The target is epoxyqueuosine reductase QueH from Dehalococcoides mccartyi: MAPKLLLHGCCAHCTAYSFKYWQEQGFAVSVYWYNPNIHPFMEHQSRLEAMRKLSAEMGFELITEPSYHMAEYFKNVSANVDGRCRICFDMRLGQTAAYAAGHGYEYFSSSLFISPHQKHQDAVCSAEALAKETGVRFAYADLRKRYSDSRHITKPLDLYRQQYCGCVYSEYERFGKPNSPA

Our starting antibody Fv, numbered sequentially along each chain, is: VH: EVQLLESGGGLVQPGGSLRLSCAASGFTFSKYEMSWVRQAPGKGLEWVSEISYSGYTIYYADSVKGRFTISRDNSKNTLYLQMNSLRAEDTAVYYCARDRGYWSGYDFDYWGQGTTVTVSS VL: QAVLTQPASLSASPGASASLTCTLRSGINVGTYRIYWYQQKPGSPPQYLLRYKSDSDKQQGSGVPSRFSGSKDASANAGILLISGLQSEDEADYYCMIWYSDAYVFGGGTKLTVL

Folding the sequences together gives this model.
Amino acid sequence: MAPKLLLHGCCAHCTAYSFKYWQEQGFAVSVYWYNPNIHPFMEHQSRLEAMRKLSAEMGFELITEPSYHMAEYFKNVSANVDGRCRICFDMRLGQTAAYAAGHGYEYFSSSLFISPHQKHQDAVCSAEALAKETGVRFAYADLRKRYSDSRHITKPLDLYRQQYCGCVYSEYERFGKPNSPA
Amino acid sequence: EVQLLESGGGLVQPGGSLRLSCAASGFTFSKYEMSWVRQAPGKGLEWVSEISYSGYTIYYADSVKGRFTISRDNSKNTLYLQMNSLRAEDTAVYYCARDRGYWSGYDFDYWGQGTTVTVSS
Amino acid sequence: QAVLTQPASLSASPGASASLTCTLRSGINVGTYRIYWYQQKPGSPPQYLLRYKSDSDKQQGSGVPSRFSGSKDASANAGILLISGLQSEDEADYYCMIWYSDAYVFGGGTKLTVL
């Protein structure tokens, strides 16, 4: 029996190759959507719809429980906006690991580890700590050199193209005035 | 077959330093977390330190924080423990232990034979 | 108070069963922890036996006989290592271990004597 791996999907564009990679490593892979960091709600829905299209095209199971939990994101982040990335990883990967522990998954991972735009070390540290805490194994691969392979898979699908990392803080940092934090 | 071979133990004076090495073979070293565990003469097991397979997460027992440094070189399949400011209570057999990996392996599923560190004047 | 407490010694007859306990400190719930068990014979390094969190989350070490098994006693807040069909070669020190507060913590060990 193939070991079961729960793959947190941060977005469709990162998930396409990440899913393929873990499937090729011999796992029975399900993709888990929990991204309370994506704002506003319509941006979250646009990214989720892209993931649903990818699921249909690639044939993977997509799990979209529990709810969006936007308010809990802001509750946890608002006192430390500068350090928010680690808090965000802890929330998203923590929910993934907890779901894996409760539903018979031996392993968890994330499409975050293909992204050249994420704080890779912080995400790895978060996942490693959560694996010890929950007892679910963290399946790690540094796939950043394979990011173009993921875009090659998704480009023909004409999926929604996200313009910032996901949170309103990152939106302001990207598109704010030149004298503001980008 | 999995093999872990520790080296670098010896007699050292209090306040001195030693560097332990653990040569690994028979498995893909870079896909496993690794730990040092020690055992004082006639005593039980005491975990010392752990390093993740990526090297990004490191943990230490309170008794060694600030004095010991764990590291690994995945290109040489080798785990290290730099021990500084050694004390008499650091006297023990030091084991290299394989921790969890991607596909299999469970916390401390394989152990080396150990290397003895004696801290005495 | 120690995080994990094990009895210092236990005796049992060949062919009988031995039940080794690993009690967690008050305030730490055994139900949420994966309990690891190790065997150590004199002059040798420890050997991994098994781990147990629940019947759906357990694992036997490679080459470890099925007569070794793990369980928990929730009312005693303890992990249990059961060894059935005791053999003379089972005489050893047995350690439990958990991950607690950013550290691996071992119990003090139980010396099992097979009489």

Every structure and binding outcome here is a computed prediction, with no experiment behind it.

Consider the first candidate, heavy-chain K31→A + E50→D + Y102→L, one replacement in each heavy-chain CDR. The starting antibody has no reliable placement on the target, so we cannot say what the old residues touch. Predicted affinity is neither raised nor lowered. This candidate also fails to settle on a site, and the start remains our baseline, the best design so far.

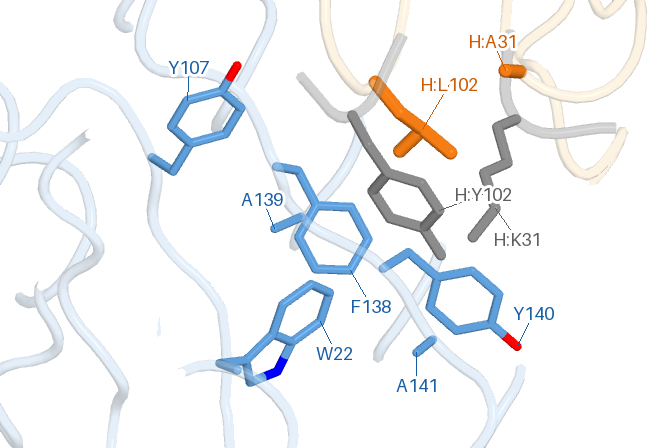
Heavy-chain Y102→L + K31→A near target Y107, F138 and Y140, with old side chains gray, new ones orange and target residues blue. Only one of the repeated predictions is pictured each time, with dashes for its possible hydrogen bonds; the discussion ignores those that don't recur across predictions.

Next comes heavy-chain E50→D + Y56→S + S104→D, in CDR-H2 and CDR-H3, again with no trustworthy contacts to begin from. Our model estimates that binding stays just as poor. There is still no dependable interface to interpret, so we keep the baseline.

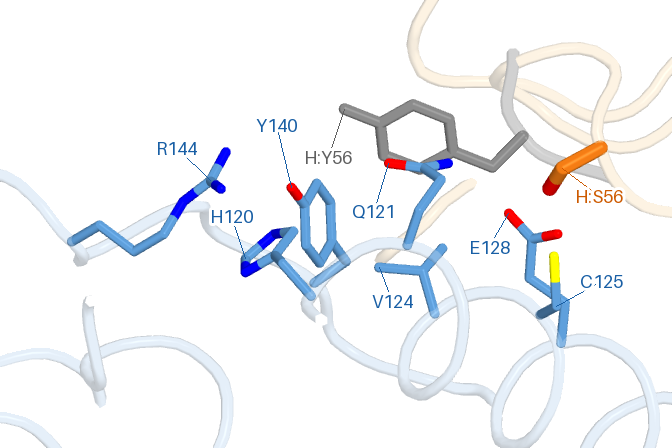
Heavy-chain Y56→S beside target H120, Q121, V124 and C125.

Now take heavy-chain K31→A + E50→D + Y102→L together with light-chain K53→R + D102→K, in CDR-L2 and CDR-L3. The old contacts are again unknown. The model expects binding to rise sharply, and this becomes the baseline.

Heavy-chain D50 forms a salt bridge with target K132, and heavy-chain L102 grazes target Y107, R137, F138 and Y140. Light-chain R53 just reaches target A101, while heavy-chain A31 and light-chain K102 have no lasting partner. The same heavy-chain replacements achieved nothing alone, so the light-chain pair makes the difference in this background, although its sparse contacts do not tell us why.

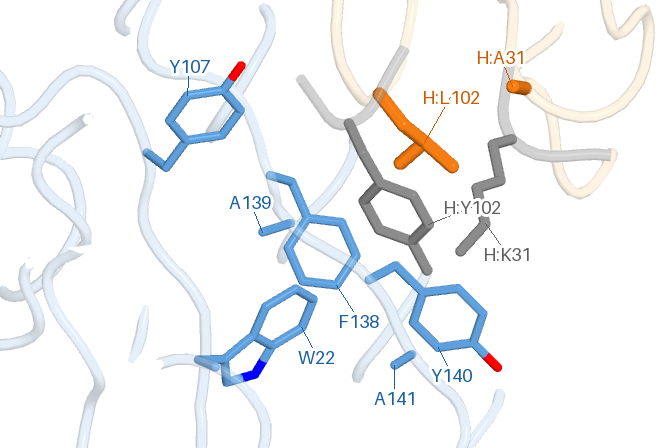
Heavy-chain Y102→L + K31→A with target W22, Y107, F138 and Y140.

Consider heavy-chain S52→K + R100→H with light-chain W99→N + K102→T. Heavy-chain S52, in CDR-H2, hydrogen-bonds to target E128. Heavy-chain R100, in CDR-H3, bonds to the backbone of target A131 and lies against target K132 despite their like charges. In CDR-L3, light-chain W99 rests on target K132 and hydrogen-bonds to target E133, while light-chain K102 is unengaged.

Predicted affinity is greatly lowered, and the baseline stays. The antibody no longer has a reliable placement. Disturbing several contacts along one target helix is a plausible cause, but we cannot single out a replacement.

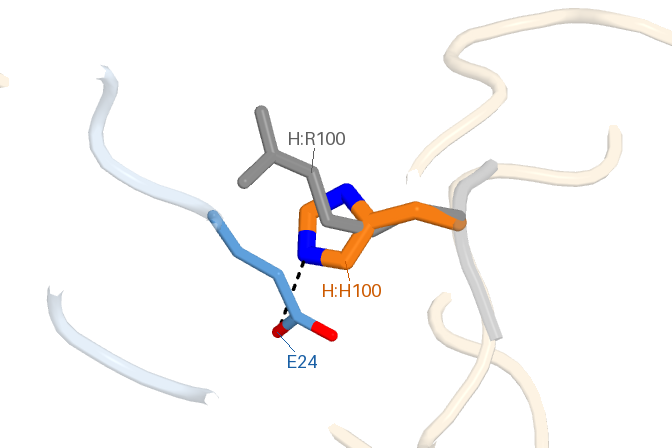
Heavy-chain R100→H near target E24, with the baseline overlaid on the candidate's pose.

We turn to heavy-chain E33→W + G101→Q + G105→D. E33, in CDR-H1, makes a salt bridge with target K132, and both CDR-H3 glycines hydrogen-bond through their backbones to target R137. Our model estimates that binding is severely diminished, so we discard the candidate. No convincing pose survives. Tryptophan cannot supply the lost negative charge, and side chains at the glycine positions may crowd or reshape the loop. Either effect could be responsible.

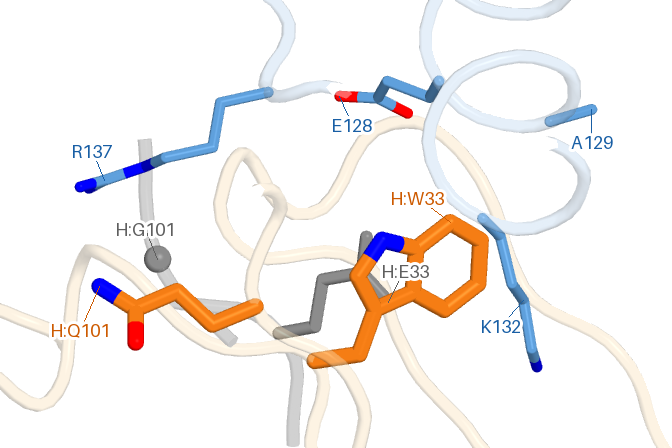
Heavy-chain E33→W + G101→Q with target E128, K132 and R137.

Our next candidate combines heavy-chain A31→K + Y53→S + Y56→W with light-chain R53→K. In CDR-H2, heavy-chain Y53 lies against target E128, F138 and Y140, while heavy-chain Y56 covers target Q121, V124 and C125 and hydrogen-bonds to that glutamine. Heavy-chain A31 has no regular contact, and light-chain R53 skims target A101. The model expects binding to rise substantially, and we carry all four replacements forward.

Heavy-chain W56 now sits on target H120, Q121 and V124, heavy-chain S53 only brushes target E128, and neither lysine engages. Elsewhere, heavy-chain Y59 leaves target K132 and heavy-chain W103 leaves target A139. The broad indole may suit this helical surface, with serine making room nearby, but their contributions are not separated.

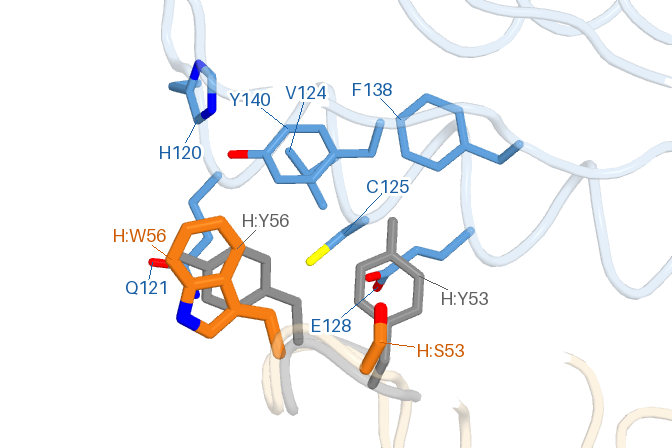
Heavy-chain Y56→W + Y53→S among target H120, Q121, V124, E128 and Y140.

Consider heavy-chain K31→A + S53→Y. The lysine has no stable partner, and the serine lightly touches target E128. Predicted affinity is slightly lowered, and the baseline stands. Heavy-chain A31 is unengaged too, while heavy-chain Y53 presses on target E128 without recovering its earlier aromatic contacts. Perhaps the ring fits less comfortably once heavy-chain W56 is present.

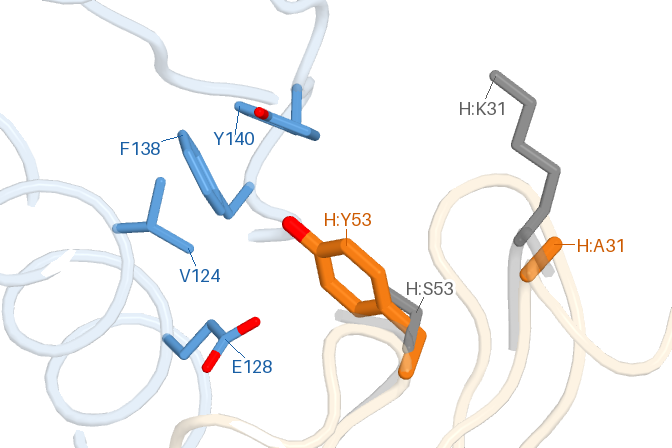
Heavy-chain S53→Y + K31→A near target V124, E128, F138 and Y140.

Here is a single replacement in CDR-H3, heavy-chain Y106→D, where the tyrosine grazes target R137. Our model estimates that binding is essentially unchanged, and we keep the tyrosine. Aspartate finds no steady partner, so a nearby arginine does not guarantee a salt bridge. Heavy-chain W103 gains contact with target A139, while light-chain R34 loses a hydrogen bond to the backbone of target T134, changes that may offset each other.

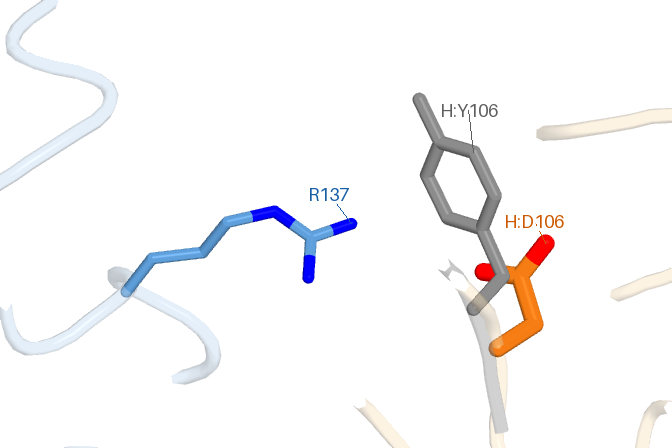
Heavy-chain Y106→D beside target R137.

Now pair heavy-chain G101→D with light-chain W99→K. Recall that the glycine's backbone bonds to target R137, and the tryptophan contacts target K132 and E133. The model expects binding to fall steeply, so neither replacement is kept.

The antibody adopts a different pose, with salt bridges from heavy-chain D101 to target R151 and from light-chain K99 to target D158. That lysine also lies near the positive charge of target R161. The new pairings apparently cannot repay the loss of the original site.

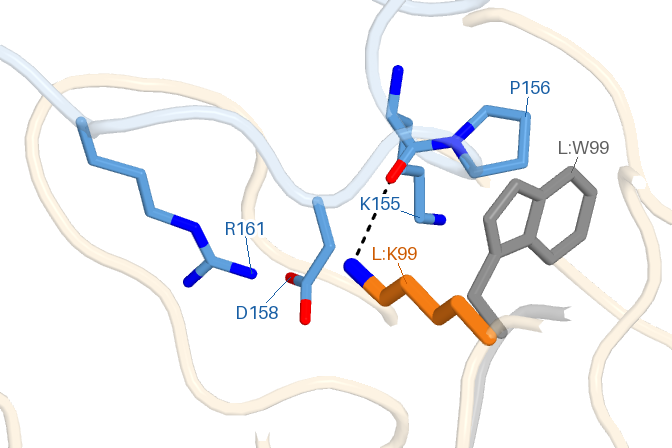
Light-chain W99→K near target K155, P156, D158 and R161, with the baseline overlaid on the candidate's pose.

Consider heavy-chain K31→A with light-chain D57→N, in CDR-L2. Neither old residue touches the target consistently. Predicted affinity is raised, and this is our new baseline.

The new residues make no steady contact either. Elsewhere, heavy-chain Y59 returns to target K132 as light-chain Y104 stops packing there, and heavy-chain R100 moves off that lysine to hydrogen-bond with the backbone of target G135. Separating two positive charges could help, but the contacts do not explain how either replacement brings that about.

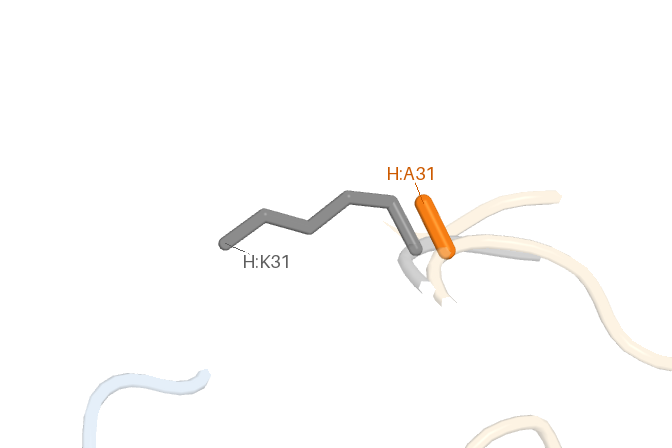
Heavy-chain K31→A, with no target residue near enough to draw.

Next is heavy-chain A31→K + Y106→F. The alanine is unengaged, and the tyrosine just reaches target R137. Our model estimates that binding is diminished, and the baseline stays. The new residues behave much like the old, but heavy-chain W103 loses its packing against target W22 and A139. An indirect shift in CDR-H3 may be the cost, and either replacement could cause it.

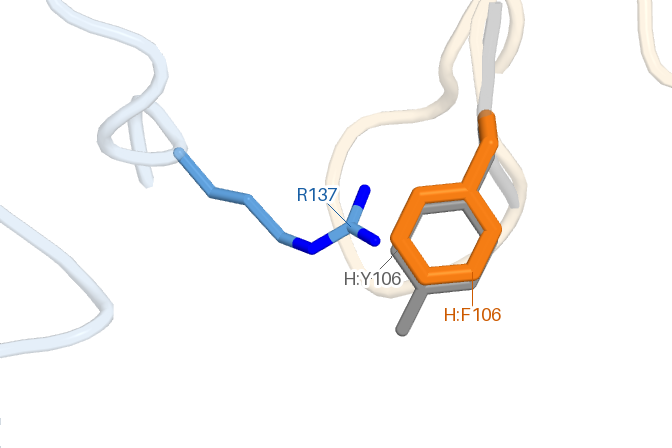
Heavy-chain Y106→F next to target R137.

Take heavy-chain A31→D + S54→T + L102→I + Y106→E with light-chain T32→K, in CDR-L1. Heavy-chain S54, in CDR-H2, hydrogen-bonds to target E128. Heavy-chain L102 skims target Y107, R137 and F138, and heavy-chain Y106 brushes the same arginine. The other two positions lack regular partners. The model expects binding to rise slightly, and we adopt all five replacements.

Heavy-chain T54 keeps the hydrogen bond and adds packing against target Y140, plausibly through its extra methyl group. Heavy-chain I102 adds a faint contact with target A139, heavy-chain E106 only grazes target R137, and heavy-chain D31 and light-chain K32 remain unengaged. Light-chain Y104 settles back on target K132, while heavy-chain R100 loses its bond to target A131. Threonine is an appealing explanation, but the gain belongs to the group.

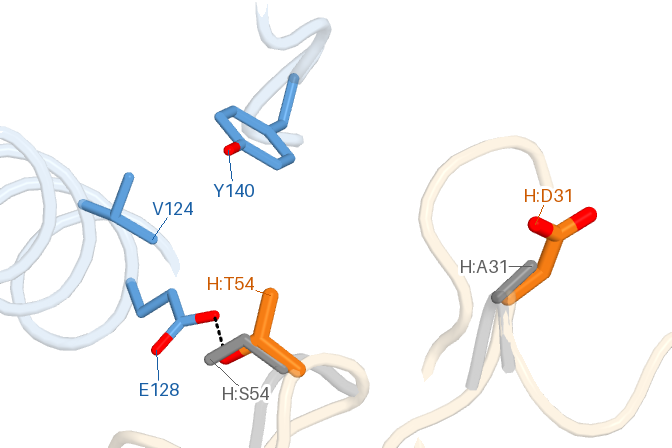
Heavy-chain S54→T + A31→D with target V124, E128 and Y140.

Consider heavy-chain T54→V + I102→L. The threonine contacts target E128 and Y140, and the isoleucine lightly touches target Y107 and R137 through A139. Predicted affinity is lowered, so we retain the baseline.

Leucine's contacts remain marginal. Valine still meets target Y140 but has no hydroxyl for target E128. Heavy-chain S52 and T57 also stop packing against that glutamate, as does heavy-chain R100 against target G135. Since serine and threonine both make the hydrogen bond, its loss is the likelier cause, though it is not tested alone.

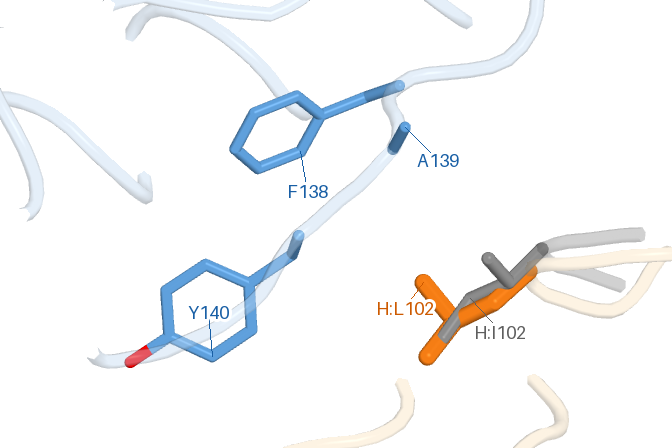
Heavy-chain I102→L beside target F138, A139 and Y140.

Now look at heavy-chain D107→E, at a CDR-H3 position with no persistent target contact. Our model estimates that binding hardly changes, and the baseline stays. Glutamate finds no partner either. Heavy-chain R100 regains its bond to target A131, while heavy-chain S52 and light-chain Y104 lose packing against target E128 and K132, respectively. These small shifts seem to balance.

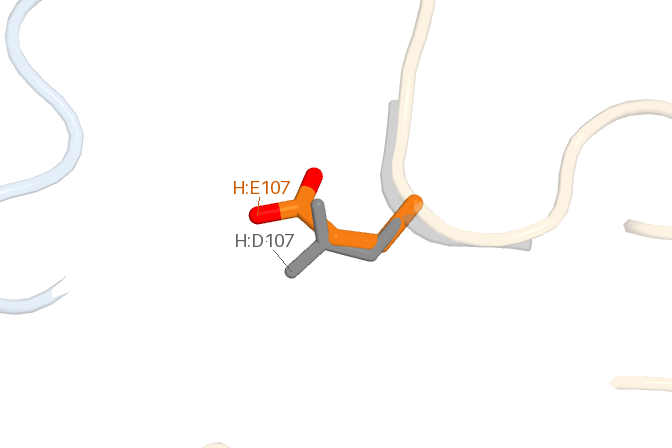
Heavy-chain D107→E, with no target residue close enough to show.

The best design overall is therefore the candidate that introduced heavy-chain T54, predicted to bind far better than the start and with a confidently modelled interface: VH: EVQLLESGGGLVQPGGSLRLSCAASGFTFSDYEMSWVRQAPGKGLEWVSDISSTGWTIYYADSVKGRFTISRDNSKNTLYLQMNSLRAEDTAVYYCARDRGIWSGEDFDYWGQGTTVTVSS VL: QAVLTQPASLSASPGASASLTCTLRSGINVGKYRIYWYQQKPGSPPQYLLRYKSDSNKQQGSGVPSRFSGSKDASANAGILLISGLQSEDEADYYCMIWYSKAYVFGGGTKLTVL

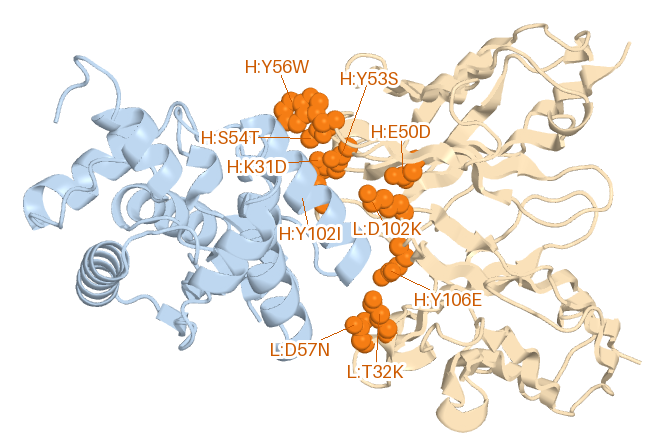
The whole final complex, with the target pale blue, the antibody pale orange and side chains that differ from the start as orange spheres.

So what does this target want? The predictions favor surrounding target K132 with acids at heavy-chain 33, 50 and 99, and with aromatic rings at heavy-chain 59 and light-chain 99 and 104, while light-chain R34 bonds to its backbone. For target E128, they favor small hydroxyl side chains at heavy-chain 52, 54 and 57. Tryptophans cover two further patches: heavy-chain W56 on target H120, Q121 and V124, and heavy-chain W103 on target W22, F27 and Y107. Heavy-chain R100 engages target G135, and the backbones of the small heavy-chain residues G101, S104 and G105 hydrogen-bond to target R137.

Most of the warnings come from combined replacements. With that caution, the predictions favor avoiding bulk or charge at those glycines, and preserving the acid at heavy-chain 33, the hydroxyls facing target E128 and the tryptophan at light-chain 99.